Substitutions in a minibinder against an XRE family transcriptional regulator

The target is an XRE family transcriptional regulator from unclassified Caudoviricetes.

Target sequence: MSIRTQLCNIVKDLKQEYKLTYDDIVTLGEGAYHKSQLVSVIKHNGNNVSVEVITDIINSLGCSVEVHTRNRSDLQRVKKRLETLVSKG

Starting minibinder sequence: MSEALRELAYRAEQVIIDHDLEVPNVESAQVEGDGVTVYADAEGASREERVRIAERDAEVLRRALGPEYTVEAHAGYDERNARYVTIRIRN

Modelled complex:
Amino acid sequence: MSIRTQLCNIVKDLKQEYKLTYDDIVTLGEGAYHKSQLVSVIKHNGNNVSVEVITDIINSLGCSVEVHTRNRSDLQRVKKRLETLVSKG
Amino acid sequence: MSEALRELAYRAEQVIIDHDLEVPNVESAQVEGDGVTVYADAEGASREERVRIAERDAEVLRRALGPEYTVEAHAGYDERNARYVTIRIRN
């Protein structure tokens, strides 16, 4: 499942949990996004809506999106792979 | 604004979400006067498509909400300028 789909599902779940209409959510957004964007996120997997806007909707609902590093050995493995790929040229 | 009308708008939105996942048009509900109006964006749709959307969506809402509600749907008259199909819900 894509991160876009996961974030859209979170918005859908929060709407249901808080029993909010589209208008309620747009009011909470205070102009950060439009109702049509919100409906797209909920019904159309965010078609033509940036991940930034989806995150803004989530923030207006009292939540945040966070990215966590795994651990140092995983990060080091990623760095080594990148160095190998870049040096192949 | 009536709490009952807000709850009706929420219910209408959830019925649309639960029963109409693959519809290409955006649908939303608003409290207007003594009832709730559902707007389905039908920009670019032919009149025949708008009539089909109106009839389908009204029937879904009618079945889900129950017989105590009057549900009326309106397709636009003009193929090029009617953007929305509207569905009016009253108790």

All structures and binding outcomes described here come from computational prediction, not from measurement.

1. What does E13I do to the starting design, the initial parent sequence? Binder E13, in the first helix, forms a salt bridge with target K15, rests against T21 and Y22, and hydrogen bonds to the Y22 backbone. Prediction: affinity is much lower, and the parent sequence stays. No reliable bound structure emerges, probably because isoleucine can make neither polar interaction.

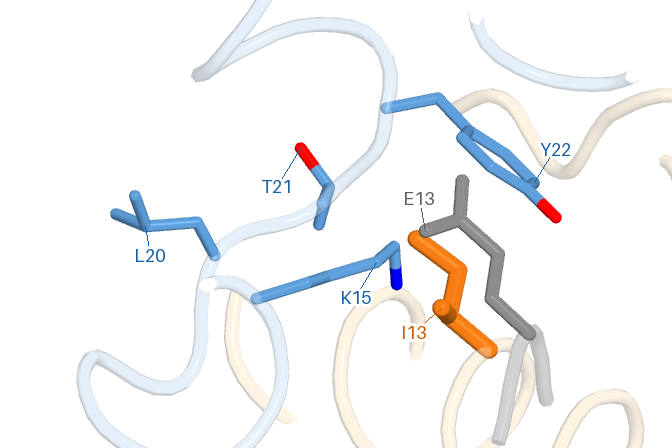
E13I overlaid on the parent pose near target K15, T21 and Y22, with the old side chain gray, the new one orange and target residues blue. Each close-up shows one of several predicted models, with close polar atoms joined by dashes; some don't hold up in repeat predictions, and the text doesn't count them.

2. How does E13S, a small polar residue in place of the glutamate that pairs with target K15, compare? Prediction: a large loss, with no dependable placement of the binder. Serine can hydrogen bond, but it likely lacks the reach and charge to engage both the lysine and the target's Y22 backbone.

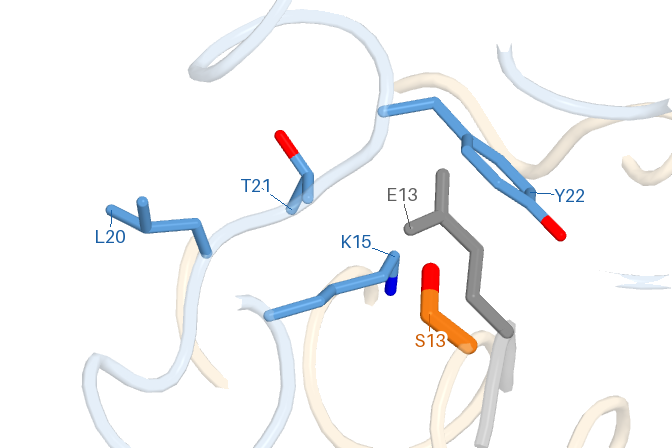
E13S overlaid on the parent pose, with target K15, L20, T21 and Y22.

3. What follows from I17D? Binder I17, further along the first helix, lies against target K15 and I42. Prediction: affinity falls, and the binding mode becomes uncertain. Despite the nearby positive charge, this site seems to prefer a nonpolar group against the isoleucine and the lysine's hydrocarbon stem.

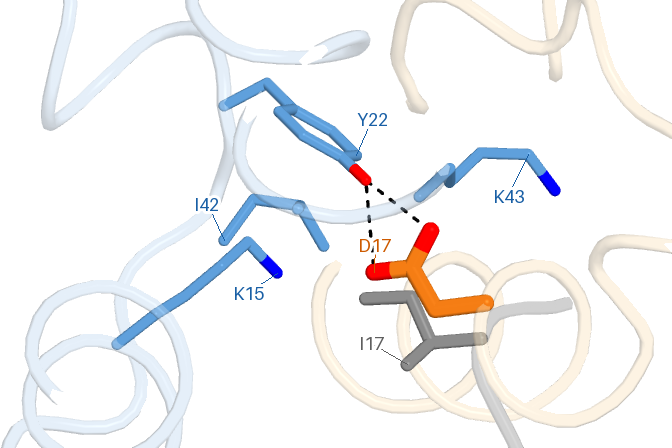
I17D with target K15, Y22, I42 and K43.

4. What is the effect of Y10Q? Binder Y10, also in the first helix, leans on K19 and L20 in a target loop. Prediction: the substitution is strongly disfavored by the calculation, which cannot settle on a complex. Glutamine retains hydrogen bonding but presumably misses the ring's broad packing surface.

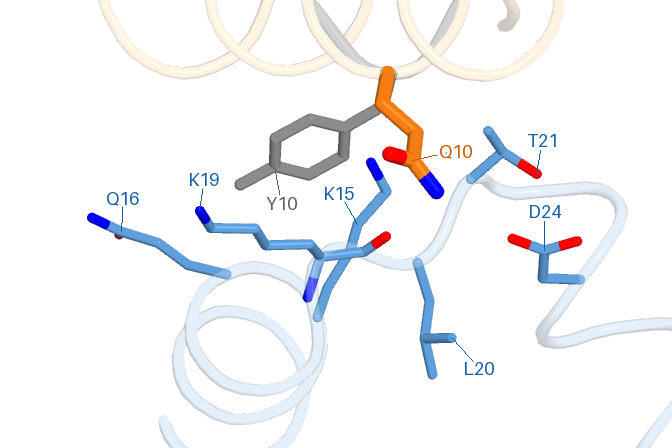
Y10Q overlaid on the parent pose near target Q16, K19 and L20.

5. How does R6F fare? Binder R6, early in the first helix, makes a salt bridge with target D24. Prediction: affinity drops steeply, and the binder's position is unresolved. An aromatic ring offers no positive charge to the aspartate, which may explain the loss.

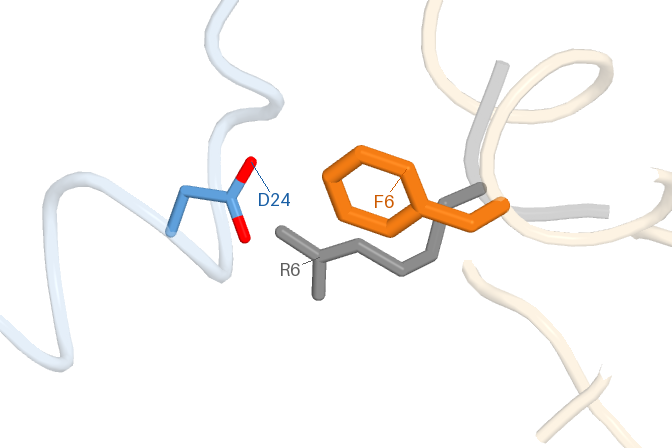
R6F overlaid on the parent pose beside target D24.

6. What happens with Y10E, which puts an acid where the ring meets target K19 and L20? Prediction: a large loss, without a trustworthy bound arrangement. Any attraction to the lysine apparently fails to make up for the aromatic packing.

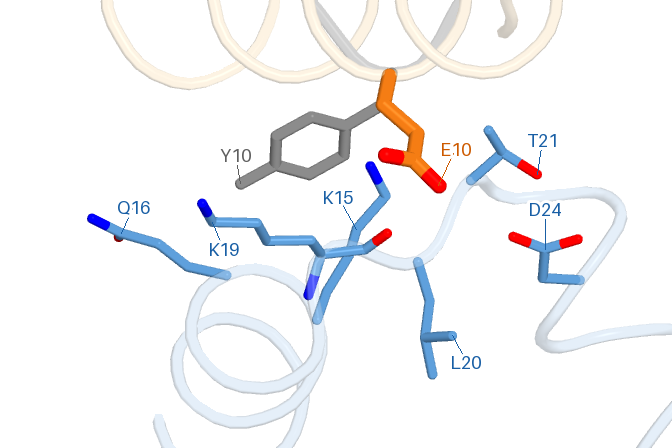
Y10E overlaid on the parent pose near target K15, K19 and L20.

7. And Y10S, which keeps a hydroxyl but removes the ring lying on target K19 and L20? Prediction: affinity is far lower, and the interface is poorly defined. Serine is probably too short to cover this loop.

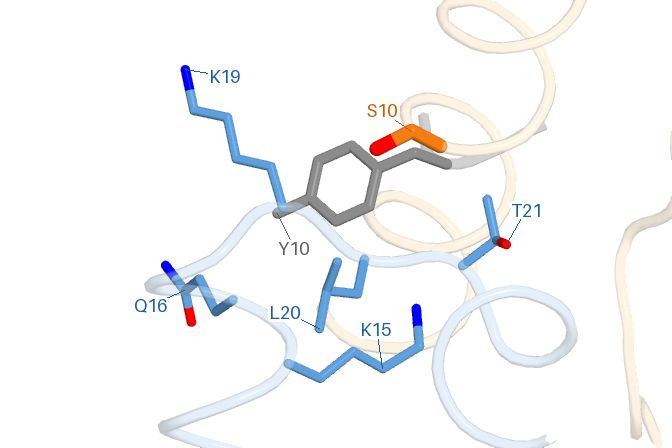
Y10S overlaid on the parent pose near target K19, L20 and T21.

8. What does P24L change? Binder P24 sits in a loop and only grazes target H44. Prediction: affinity is essentially unchanged, so the parent sequence is retained. The leucine brushes target K43 instead, and neither side chain seems to contribute much.

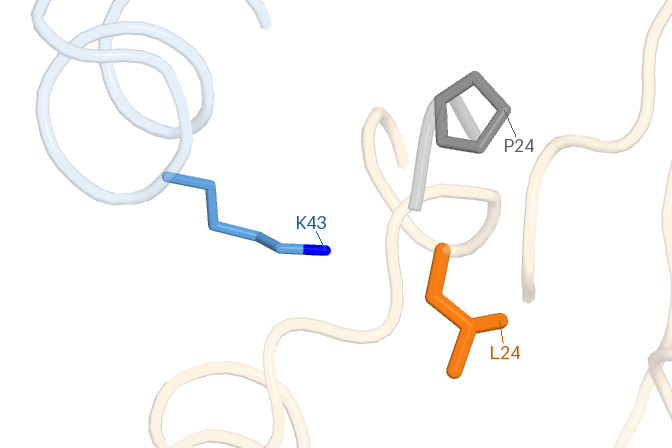
P24L beside target K43, with the old binder overlaid on the new pose.

9. How does I17W, a larger hydrophobic residue at the contact with target K15 and I42, perform? Prediction: affinity falls sharply, and no convincing complex forms. Tryptophan may be too bulky. Together with the aspartate result, this suggests that both size and nonpolar character matter here.

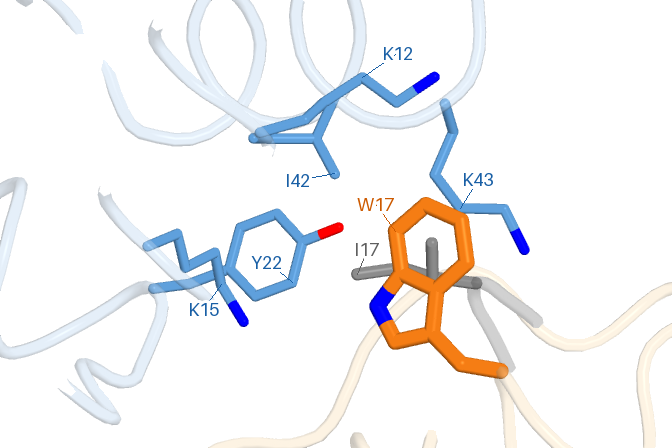
I17W with target K12, K15, Y22, I42 and K43.

10. What comes of E27F? Binder E27, on the first strand, forms a salt bridge with target K43. Prediction: a loss of affinity. The phenylalanine makes only glancing contact with target Y22 and V39, while binder I17 leaves target K15 and binder V26 leaves target V39. Removing the charge pair appears to loosen neighboring packing too.

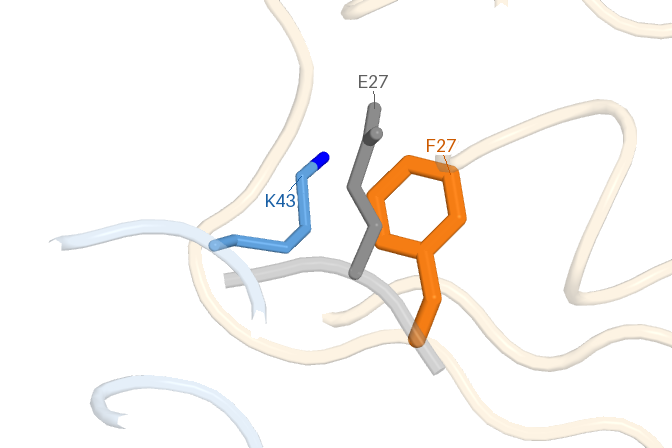
E27F beside target K43.

11. What about E27K, which reverses the charge facing target K43? Prediction: the calculation disfavors it and gives no firm docking. Like phenylalanine, lysine cannot supply the salt bridge, and it may also repel the target's lysine.

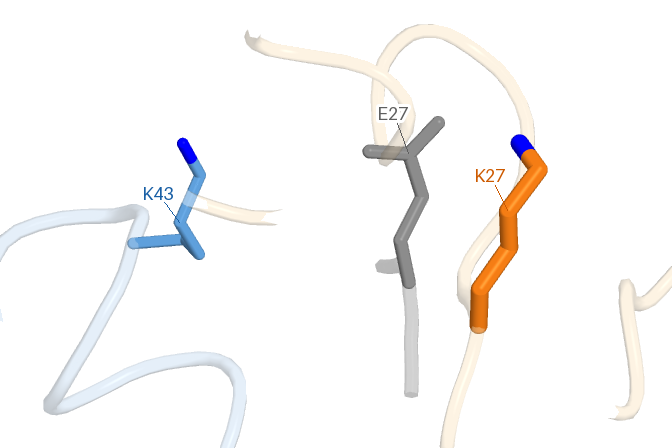
E27K beside target K43.

12. What does Y69F do? Binder Y69 lies in a loop and has no persistent contact with the target. Prediction: affinity rises, and this design becomes the parent sequence. F69 makes no lasting target contact either, so its contacts do not explain the gain. Removing the hydroxyl might act through the binder's own fold.

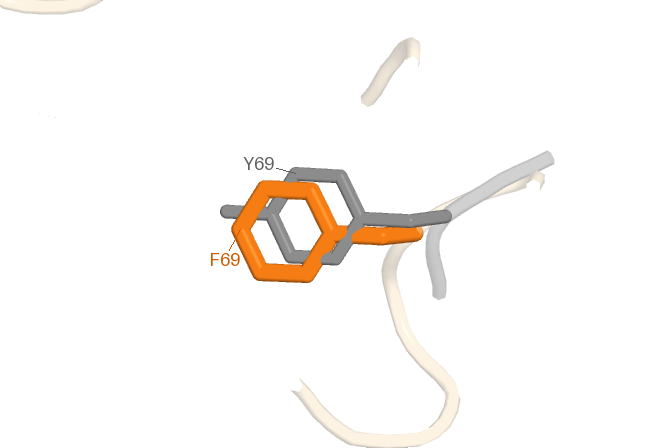
Y69F, with no target residue close enough to draw.

13. How does I17D behave in the parent sequence carrying Y69F? Here binder I17 touches target K12 as well as K15 and I42. Prediction: a large loss, and the binder cannot be placed with confidence. Again, the likely cost is putting a short, charged group into a nonpolar contact.

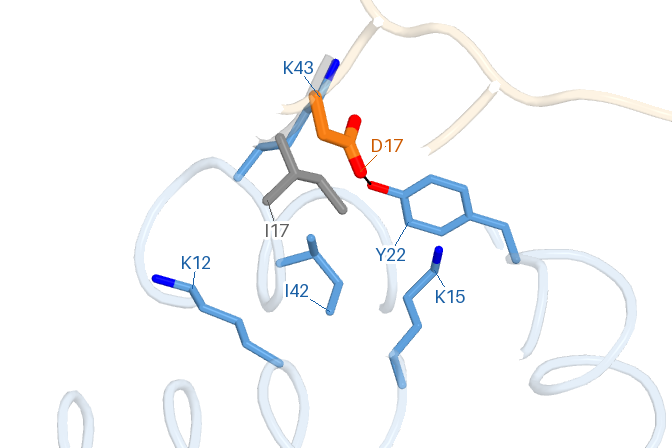
I17D with target K12, K15, Y22, I42 and K43.

14. What results from E13P? The binder's glutamate still pairs with target K15, contacts T21 and Y22, and hydrogen bonds to the Y22 backbone. Prediction: affinity is much lower, with no well-defined complex. Proline lacks the carboxylate, as isoleucine and serine do, and may also distort the helix.

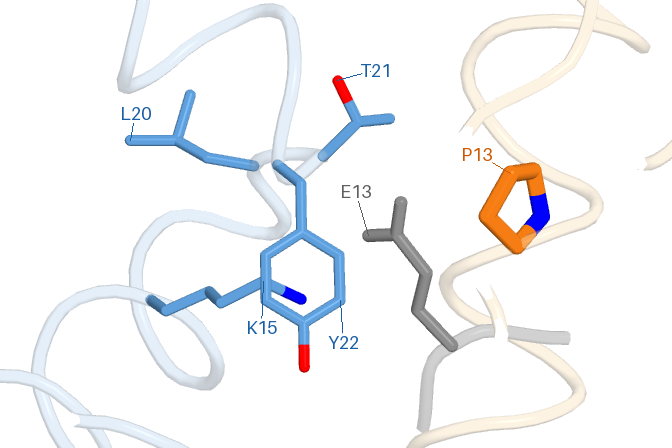
E13P with target K15, L20, T21 and Y22.

15. What is the effect of R56E, a charge reversal in the binder's second helix? R56 has no sustained contact with the target. Prediction: a large gain, making this design the parent sequence. E56 also stays out of steady contact, but the interface shifts elsewhere. Binder E13 now packs against target K15, the backbones of binder I16 and V23 hydrogen bond to target K43, and binder I17 loses target K12. A more negative binder may suit this lysine-rich surface, or the fold may adjust; either explanation is an inference.

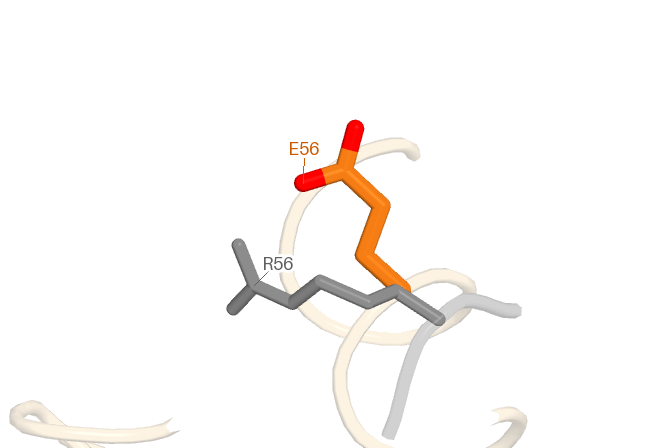
R56E, with no target residue close enough to draw.

16. How does I16P fare? Binder I16, in the first helix, lies against target K43 and hydrogen bonds to it through its own backbone. Prediction: affinity drops greatly, and the bound geometry is uncertain. Proline could disrupt the helix and displace that backbone, although lost side-chain packing may also contribute.

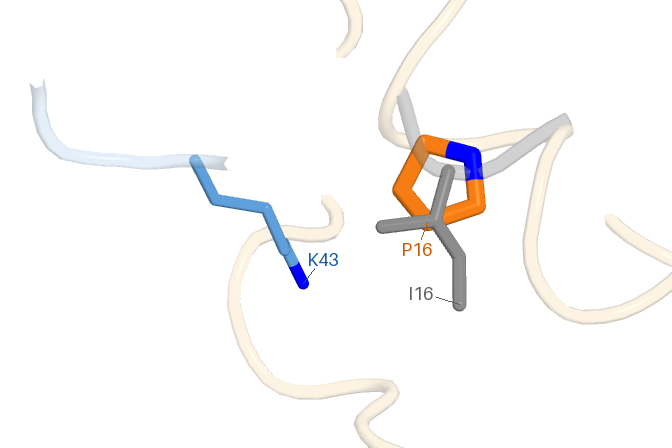
I16P beside target K43.

17. What happens with Y10T? In this parent sequence, binder Y10 hydrogen bonds to the backbone of target Q16 besides resting on K19 and L20. Prediction: the substitution is heavily disfavored, and no clear binding mode remains. Threonine has a hydroxyl and a methyl group, but probably too little reach to reproduce these contacts.

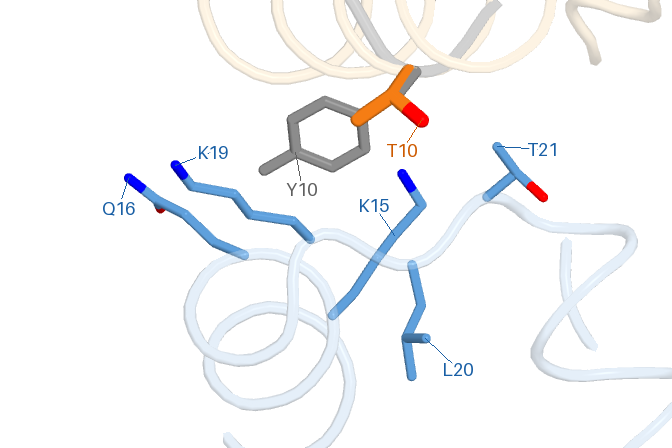
Y10T overlaid on the parent pose near target Q16, K19 and L20.

18. And Y10A, which puts a helix-friendly methyl group at the contact with target Q16, K19 and L20? Prediction: affinity is far lower, with no reliable complex. Every replacement tried here removes the ring, which points to tyrosine's size and shape as the likely requirement.

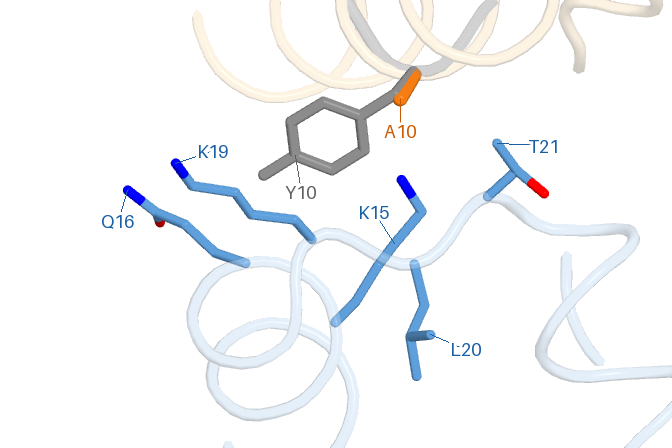
Y10A overlaid on the parent pose near target Q16, K19 and L20.

19. What does R6M do? Binder R6 now hydrogen bonds to the backbone of target K19 in addition to pairing with D24. Prediction: a large loss, leaving the docking unsettled and the parent sequence in place. Methionine is long and flexible, but like phenylalanine it lacks the charged, hydrogen-donating tip that these contacts seem to need.

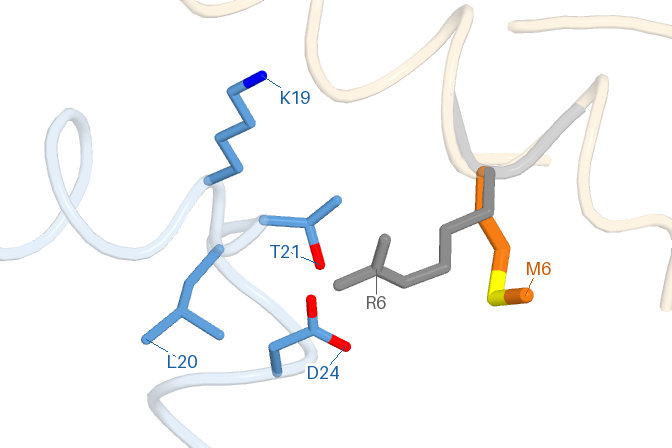
R6M overlaid on the parent pose, with target K19, L20, T21 and D24.

The best design overall is design 15, which carries Y69F and R56E. Its predicted affinity is much higher than that of the starting design, and its interface is modelled with confidence.

Final sequence: MSEALRELAYRAEQVIIDHDLEVPNVESAQVEGDGVTVYADAEGASREERVRIAEEDAEVLRRALGPEFTVEAHAGYDERNARYVTIRIRN

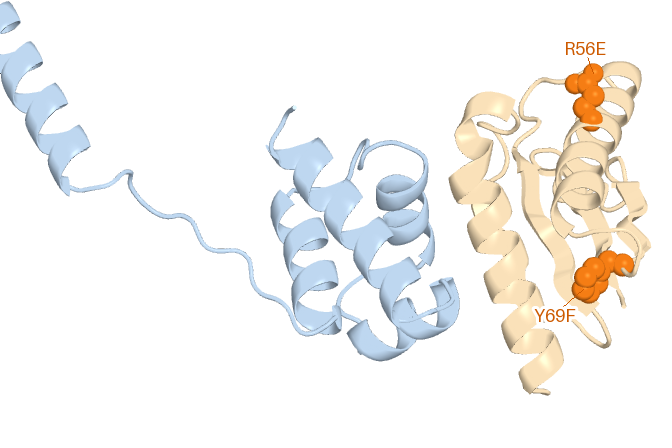
The final complex, with the target pale blue, the binder pale orange and the side chains that differ from the start as orange spheres.

Against this target, the predictions favor an intact first helix with specific side chains. Binder position 6 calls for a positive hydrogen-bond donor, arginine, toward target D24 and the K19 backbone. Position 10 calls for tyrosine, covering target K19 and L20 and reaching the Q16 backbone. Position 13 suits glutamate, engaging target K15 and the Y22 backbone, and position 17 a medium-sized nonpolar residue against target K15 and I42.

Target K43 is another focus of the final model, held by a salt bridge from binder D20 and by the backbones of binder I16, V23 and V26. Glutamate is favored over phenylalanine or lysine at binder position 27, though in the final model it contacts target Y22 and V39 rather than pairing with K43.

The calculations argue against proline at binder positions 13 and 16, uncharged replacements at 6 and 13, smaller nonaromatic residues at 10, and an acid or a bulky ring at 17. Position 24 tolerates leucine. Both predicted gains arise outside the contact surface, so the predictions favor preserving the interface side chains while pairing them with F69 and E56 elsewhere in the binder.